Researcher: The target is a small nuclear ribonucleoprotein from Microsporidia.

Target sequence: MEVDYSAMYSNFIGKQIKVQICDGSEYKGTSIAIDVYLNISLESAAYYNTANDAVVYYSSLFIKGSYIDHIALENQ

Starting nanobody, numbered sequentially along its chain: QLQLVESGGGLVQAGGSLRLSCTASGSIIRMGWFRQGPGKEREFVADIYWSSGDTYYVDSVKGRFTISRDNAKNTLYLQMNSLKSEDTAVYYCAAVFSDPPNSFYWGKGTRVTVSS

In silico complex, binder last:
């Protein structure tokens, strides 16, 4: 049986995910990569600020794992 | 709010033993340990599927480390025996929860130093 070094987070790569930020805000987008430091590259992302109703869109972005509270699968 | 609370890190002599603990506050699918040694990338150490108790280990720790859980306390353990200097690392607890579905959390880590 082969050991997958990314076993716990590999299911999130290539999926629509929510990235919950420590300050309460969030990103939703397509996870393209998750590295060994748990930094995340998203594409087609939407950013939701807790302070207002405005949504900010990004074609791509990089989120440091140290800013992230958790991630979750968005949909199947 | 879901939480991971780690403990048990410290300084130990080579050949010694140490036990890490991690308590989670939710419905667990899978928990495990990662570690990051000086100048190295973070690596998988071991994990356990919560319901079945099935375990998996990286080859470098097989026979020396034992992962286990206490379902009643929602607590993950890592018993580390026959420690070597190359086991020196920050050890990170990680968990996949069922609610929210397939959410992945990780801890801030606990430092283990193995002196020769």
């Amino acid at each position: 049986m082969e050991v997958d070094y990314s076993a716990m987070y590999s299911n999130f790569i290539g999926k629509q995910i929510k990235v919950q930020i420590c300050d309460g805000s969030e990103y939703k987008g397509t996870s393209i990569a998750i590295d060994v430091y748990l930094n995340i590259s998203l594409e087609s992302a939407a950013y939701y600020n807790t302070a207002n109703d405005a949504v900010v869109y990004y074609s791509s972005l990089f989120i440091k794992g140290s800013y992230i509270d958790h991630i979750a699968l968005e949909n199947q | 709010q879901l939480q991971l609370v780690e403990s048990g890190g410290g300084l130990v002599q080579a050949g010694g033993s140490l036990r890490l603990s991690c308590t989670a506050s939710g419905s667990i699918i899978r928990m495990g340990w990662f570690r990051q040694g000086p100048g190295k990338e973070r690596e998988f150490v071991a994990d356990i599927y919560w319901s079945s108790g099935d375990t998996y280990y990286v080859d470098s720790v097989k026979g020396r480390f034992t992962i286990s859980r206490d379902n009643a306390k929602n607590t993950l353990y890592l018993q580390m025996n026959s420690l070597k200097s190359e086991d020196t690392a920050v050890y990170y607890c990680a968990a996949v929860f069922s609610d929210p579905p397939n959410s992945f959390y990780w801890g801030k880590g606990t430092r283990v130093t193995v002196s020769s």

Modeller: All structures and outcomes here are computed predictions, plausible but not verified by measurement.

Researcher: What do the binder substitutions G32A and Y56A do in the first round?

Modeller: G32 grazes target M8, and Y56 has no lasting contact. The pair is predicted to bind worse, with no reliable placement on the target to explain why. The starting design remains the incumbent, the best so far.

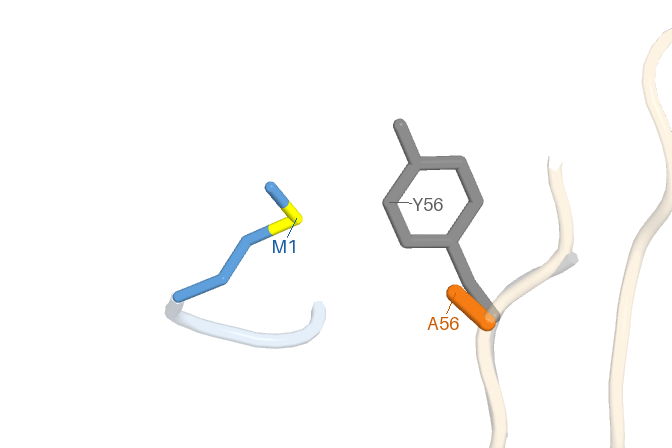
Y56A is overlaid on the earlier pose, with the old side chain gray, the new one orange and target M1 blue. These views use one predicted model apiece and draw its polar contacts as dashes; some don't hold up in repeat predictions, and the text doesn't count them.

Researcher: What about M31I with S103F?

Modeller: M31 brushes target M8, while S103 rests on target A72. This is computed to be unfavorable, and no clear binding mode emerges. Phenylalanine may be too bulky here, though M31I could also be responsible.

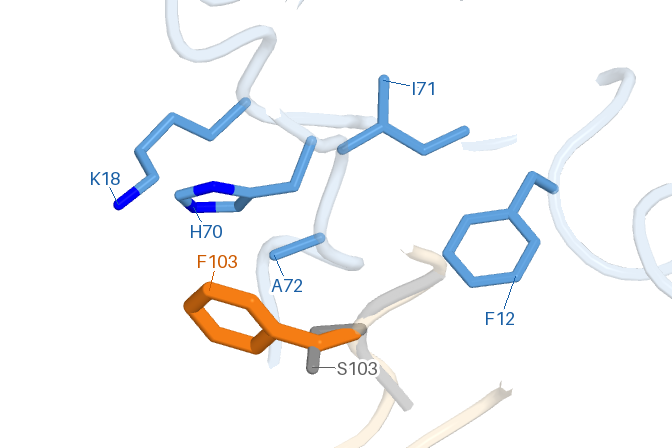
S103F is shown with target H70, I71 and A72.

Researcher: And D47V with P101R?

Modeller: D47 hardly reaches target A7 and M8, and P101 skims target A72 and L73. The variant is predicted to bind better and becomes the incumbent. V47 packs against target M8. R101 forms a salt bridge with target E74, hydrogen-bonds to the L73 backbone and lies against A72 and Q76, which plausibly outweighs repulsion from target K18 nearby. Binder R30 also gains hydrogen bonds to target A7, M8 and N11.

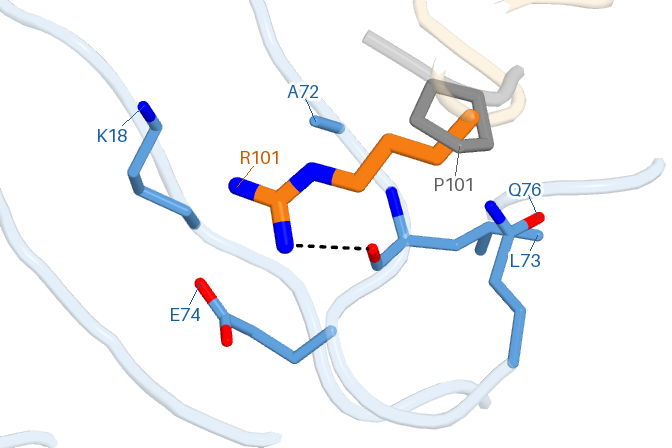
P101R is shown with target K18, A72, L73, E74 and Q76.

Researcher: How do R30T and S103T fare on that incumbent?

Modeller: R30 bonds to target N11 and the backbone of A7 and M8; S103 sits on target A72. Predicted binding is worse. T103 adds contact with target H70, but T30 only grazes M8 and is probably too short to replace arginine's hydrogen bonds.

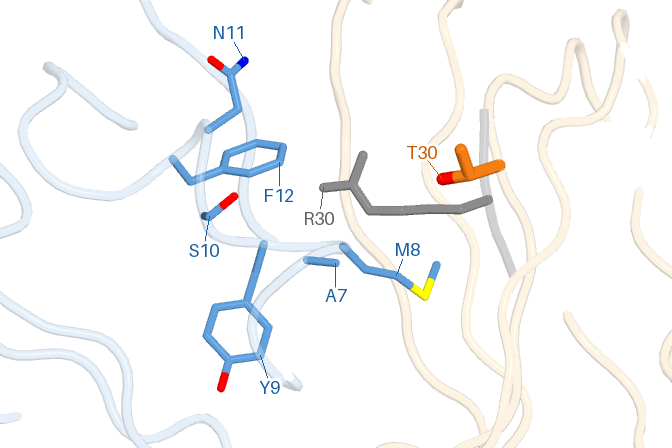
R30T is shown with target A7 through F12.

Researcher: What happens with V96S and N102M?

Modeller: V96 packs against target M8 and F12. N102 contacts target F12 and L73, pairing backbones with the latter. The change is computed to be strongly unfavorable. S96 bonds to the backbone of target M8 and M102 still touches L73, but both lose F12. A polar bond may be poor compensation for that hydrophobic packing.

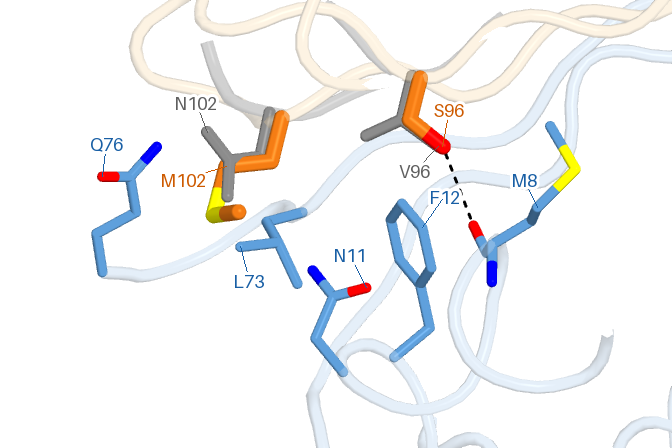
V96S and N102M are shown with target M8, F12 and L73.

Researcher: And P100Y with S103L?

Modeller: P100 just reaches target Q76, and S103 contacts target A72. This variant is predicted to bind far worse. It has no dependable pose, so crowding or the loss of proline's rigidity can only be guesses.

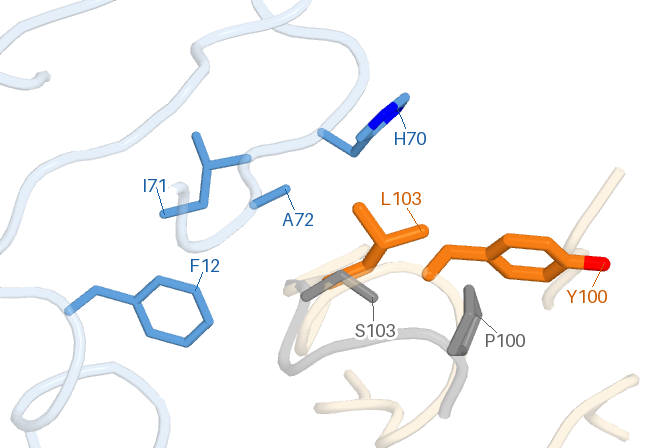
P100Y and S103L are shown with target F12, H70, I71 and A72.

Researcher: What does G32T with F104M give?

Modeller: G32 lightly touches target M8. F104 nestles among target M8, Y9, F12, L38 and I71, pairing backbones with I71. The result is computed to be very unfavorable, with no convincing placement. Flexible methionine may fill this hydrophobic patch poorly, or threonine may not fit where glycine does.

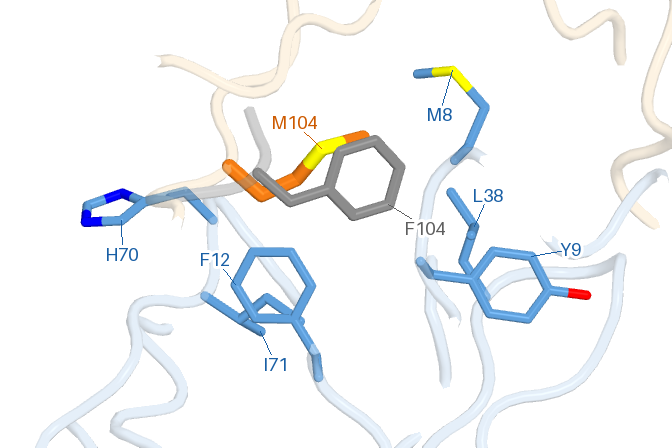
F104M is overlaid on the earlier pose with target M8, Y9, F12, L38 and I71.

Researcher: How about R30N and F104Y?

Modeller: R30 hydrogen-bonds to target A7, M8 and N11, and F104 occupies the hydrophobic patch. Binding is predicted to be far worse, and the pose is unresolved. Asparagine may lack reach, while tyrosine may bury a hydroxyl without a partner.

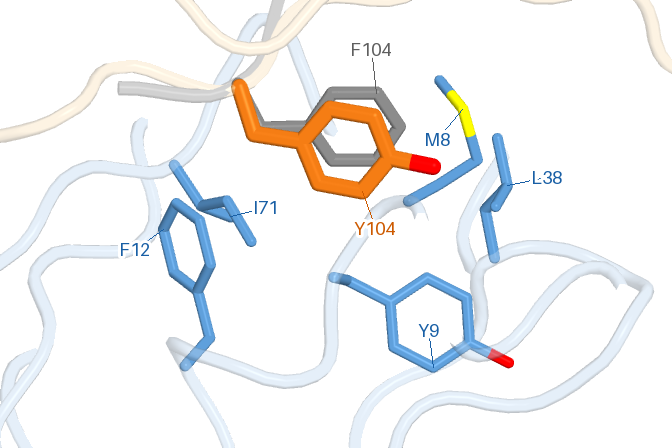
F104Y is shown with target M8, Y9, F12, L38 and I71.

Researcher: What comes of V47D with N102T?

Modeller: V47 leans on target M8, and N102 on target F12 and L73. The pair is computed to be favorable and is carried forward. T102 keeps those contacts and the backbone bond to L73. The restored D47 scarcely meets M8, and binder A94 regains contact there, while binder R30 loses some hydrogen bonds and V96 loses target F12. These contacts don't explain the gain, but valine at 47 appears dispensable.

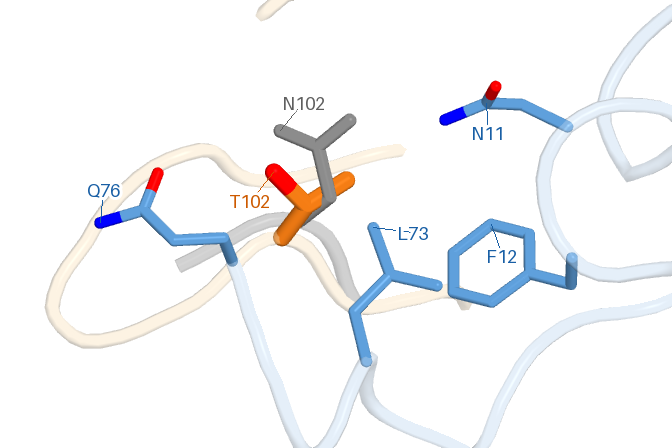
N102T is shown with target N11, F12, L73 and Q76.

Researcher: And F104Y with Y105W?

Modeller: F104 fills the hydrophobic patch, while Y105 packs against and hydrogen-bonds to target H70. The design is predicted to bind much worse and cannot be placed reliably. The added hydroxyl is again a suspect, as is tryptophan's bulk.

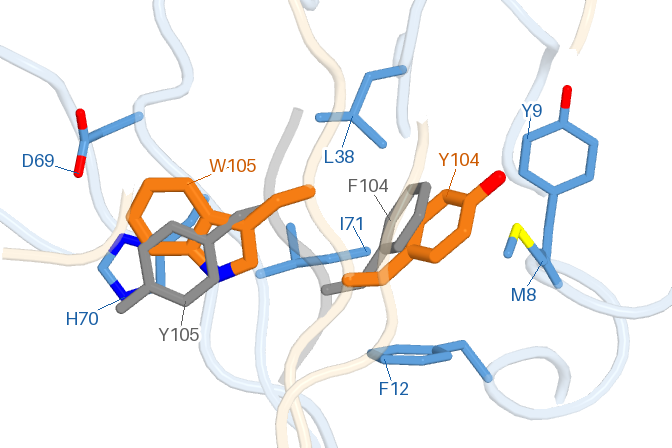
F104Y and Y105W are shown with target M8, Y9, F12, D69 and H70.

Researcher: What about S103V with Y105T?

Modeller: S103 meets target A72, and Y105 target H70. Predicted binding is about the same, so the incumbent stays. V103 touches both of those residues, while T105 packs against H70 and bonds to the backbone of target D69. The new contacts may offset the lost ring and its hydrogen bond.

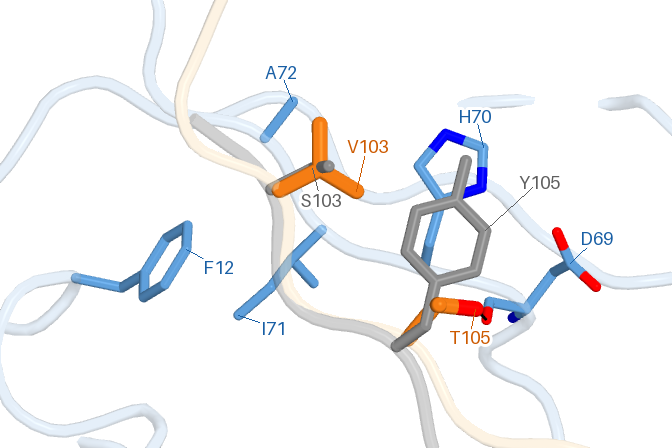
S103V and Y105T are shown with target D69, H70 and A72.

Researcher: How does the round with F104L and Y105L go?

Modeller: F104 spans the patch including target M8 and L38, and Y105 bonds to target H70. Together the substitutions are computed to be highly unfavorable. L104 keeps target Y9, F12 and I71 but loses M8 and L38. L105 touches H70 without a hydrogen bond. Either loss could matter.

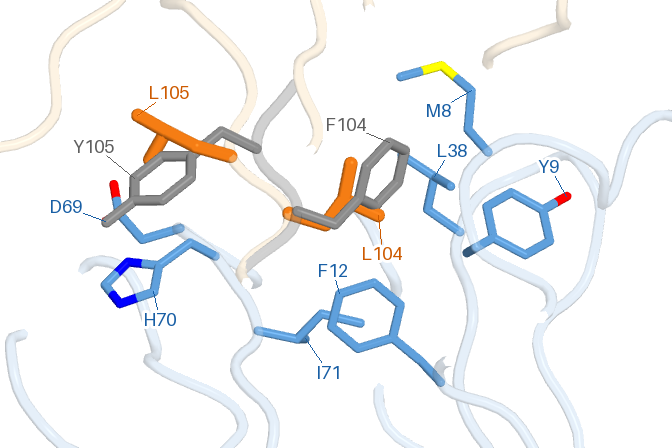
F104L and Y105L are shown with target M8, Y9, F12, L38 and H70.

Researcher: And G32A with F104Y?

Modeller: G32 skims target M8, which is part of the patch under F104. Far worse binding is predicted, with no trustworthy pose. Both substitutions recur from earlier unfavorable pairs, but neither is tested alone.

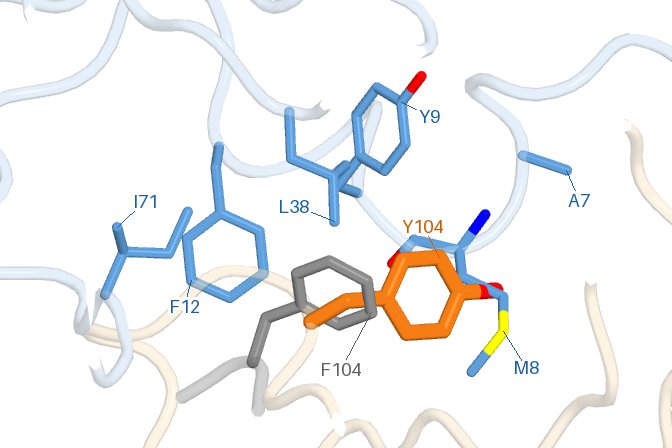
F104Y is overlaid on the earlier pose with target M8, Y9, F12, L38 and I71.

Researcher: What about F104L with Y105K?

Modeller: Again F104 starts in the hydrophobic patch and Y105 on target H70. This pair is predicted to bind better and becomes the incumbent. L104 contacts target M8, Y9, F12 and I71, keeping the backbone bond. K105 lies along target H70 and forms a salt bridge with D69, and binder L2 also gains H70. Only position 105 differs from the double-leucine variant, so lysine accounts for that difference, probably through charge pairing. Whether leucine beats phenylalanine at 104 is unresolved.

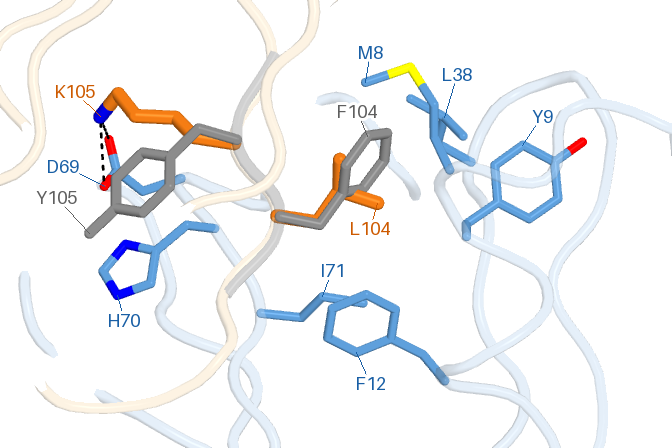
F104L and Y105K are shown with target M8, F12, D69, H70 and I71.

Researcher: What do R30L and L104W do from there?

Modeller: R30 rests against target A7 and M8, and L104 sits in the patch. The combination is computed to be strongly unfavorable, leaving no credible pose. Tryptophan may overfill the site, and leucine lacks arginine's reach and polarity.

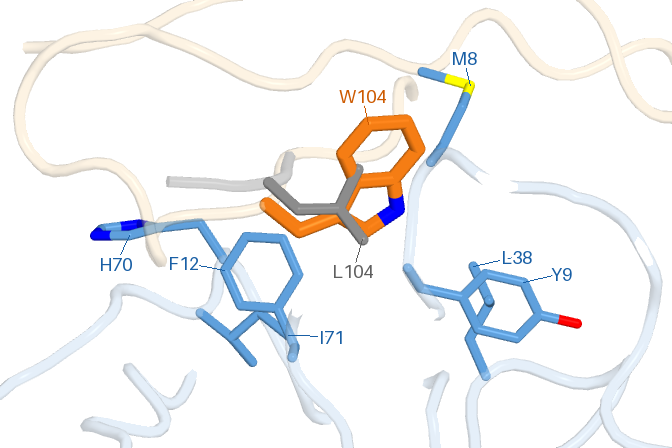
L104W is overlaid on the earlier pose with target M8, Y9, F12, L38 and I71.

Researcher: And D47I with S103F?

Modeller: D47 grazes target M8, and S103 lies on target A72. The variant is predicted to bind far worse. Yet I47 packs against target A7 and M8, F103 against H70 and A72, and binder R30 regains hydrogen bonds. Binder L2, R42 and T102 lose packing on target H70, V36 and L73 respectively, so the added bulk may shift the interface.

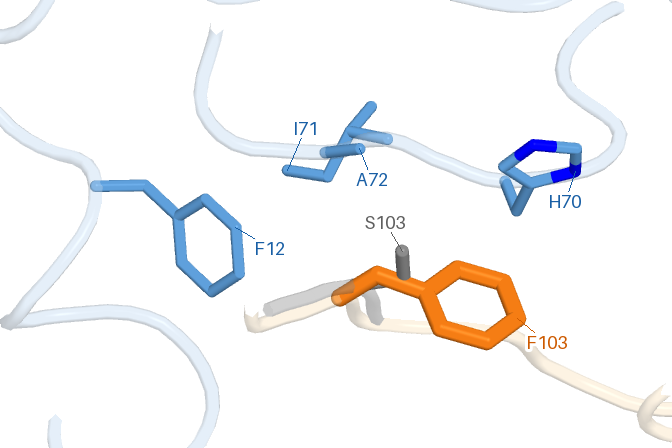
S103F is shown with target F12, H70, I71 and A72.

Researcher: How do R30T and T102E fare?

Modeller: R30 contacts target A7 and M8, while T102 holds target L73 and now hydrogen-bonds to Q76. Binding is predicted to be worse. T30 keeps only M8. E102 retains L73 and reaches target N11 and F12, but gives up Q76. Those losses may outweigh the gains.

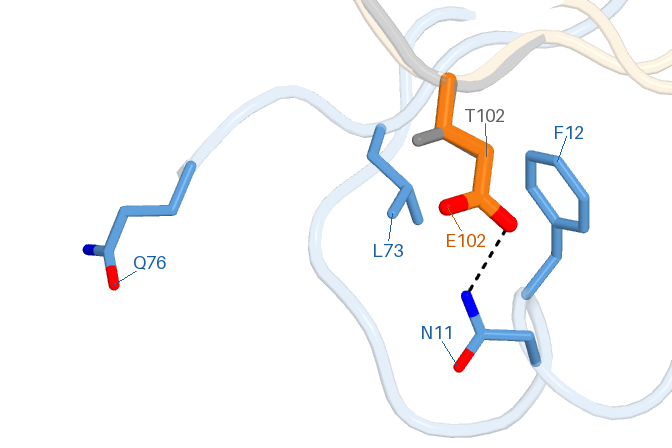
T102E is shown with target N11, F12, L73 and Q76.

Researcher: What about G32D with S103T?

Modeller: G32 brushes target M8, and S103 sits against target A72. The pair is computed to be unfavorable. D32 hydrogen-bonds to target Y9, and T103 trades A72 for H70. Binder A94 and V96 both lose M8, suggesting that a larger, charged residue at 32 disturbs the hydrophobic packing.

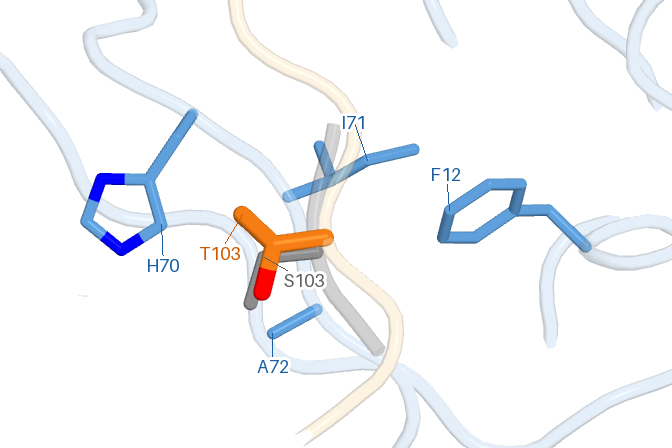
S103T is shown with target F12, H70, I71 and A72.

Researcher: Which design ranks highest overall?

Modeller: The incumbent carrying P101R, N102T, F104L and Y105K. It is predicted to bind far better than the start, with moderate confidence in its interface.

Its sequence: QLQLVESGGGLVQAGGSLRLSCTASGSIIRMGWFRQGPGKEREFVADIYWSSGDTYYVDSVKGRFTISRDNAKNTLYLQMNSLKSEDTAVYYCAAVFSDPRTSLKWGKGTRVTVSS

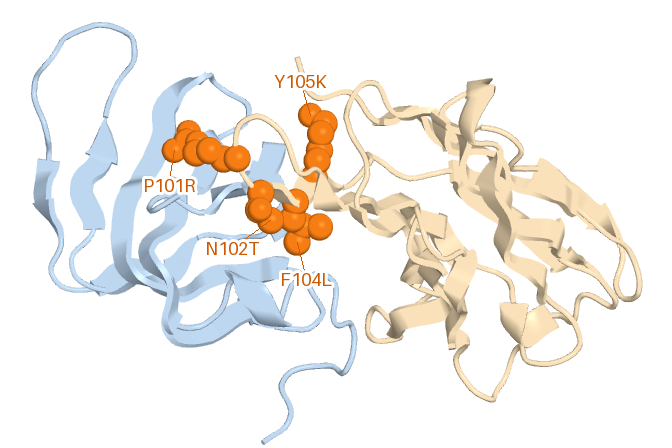
The whole complex shows the target in pale blue and the binder in pale orange, with side chains that differ from the start as orange spheres.

Researcher: What does this target want from a binder?

Modeller: The predictions favor a binder segment from 101 to 106 that pairs backbones with target I71 and L73 and offers positive charges to the flanking acids: R101 to target E74, and K105 to target D69. Between them, they favor threonine at 102, serine or perhaps valine at 103, and leucine at 104 when lysine follows, with phenylalanine also fitting the hydrophobic patch. Binder W106 covers target L38 and I68, binder R30, F34, A94 and V96 surround target A7 to Y9, and binder E41 and R42 meet target Y37.

They disfavor replacing binder R30 or G32, as well as serine at 96, methionine or glutamate at 102, leucine or phenylalanine at 103, tyrosine, tryptophan or methionine at 104, and leucine at 105. Because the substitutions come in pairs, most of these preferences are inferences; lysine over leucine at 105 is the clearest.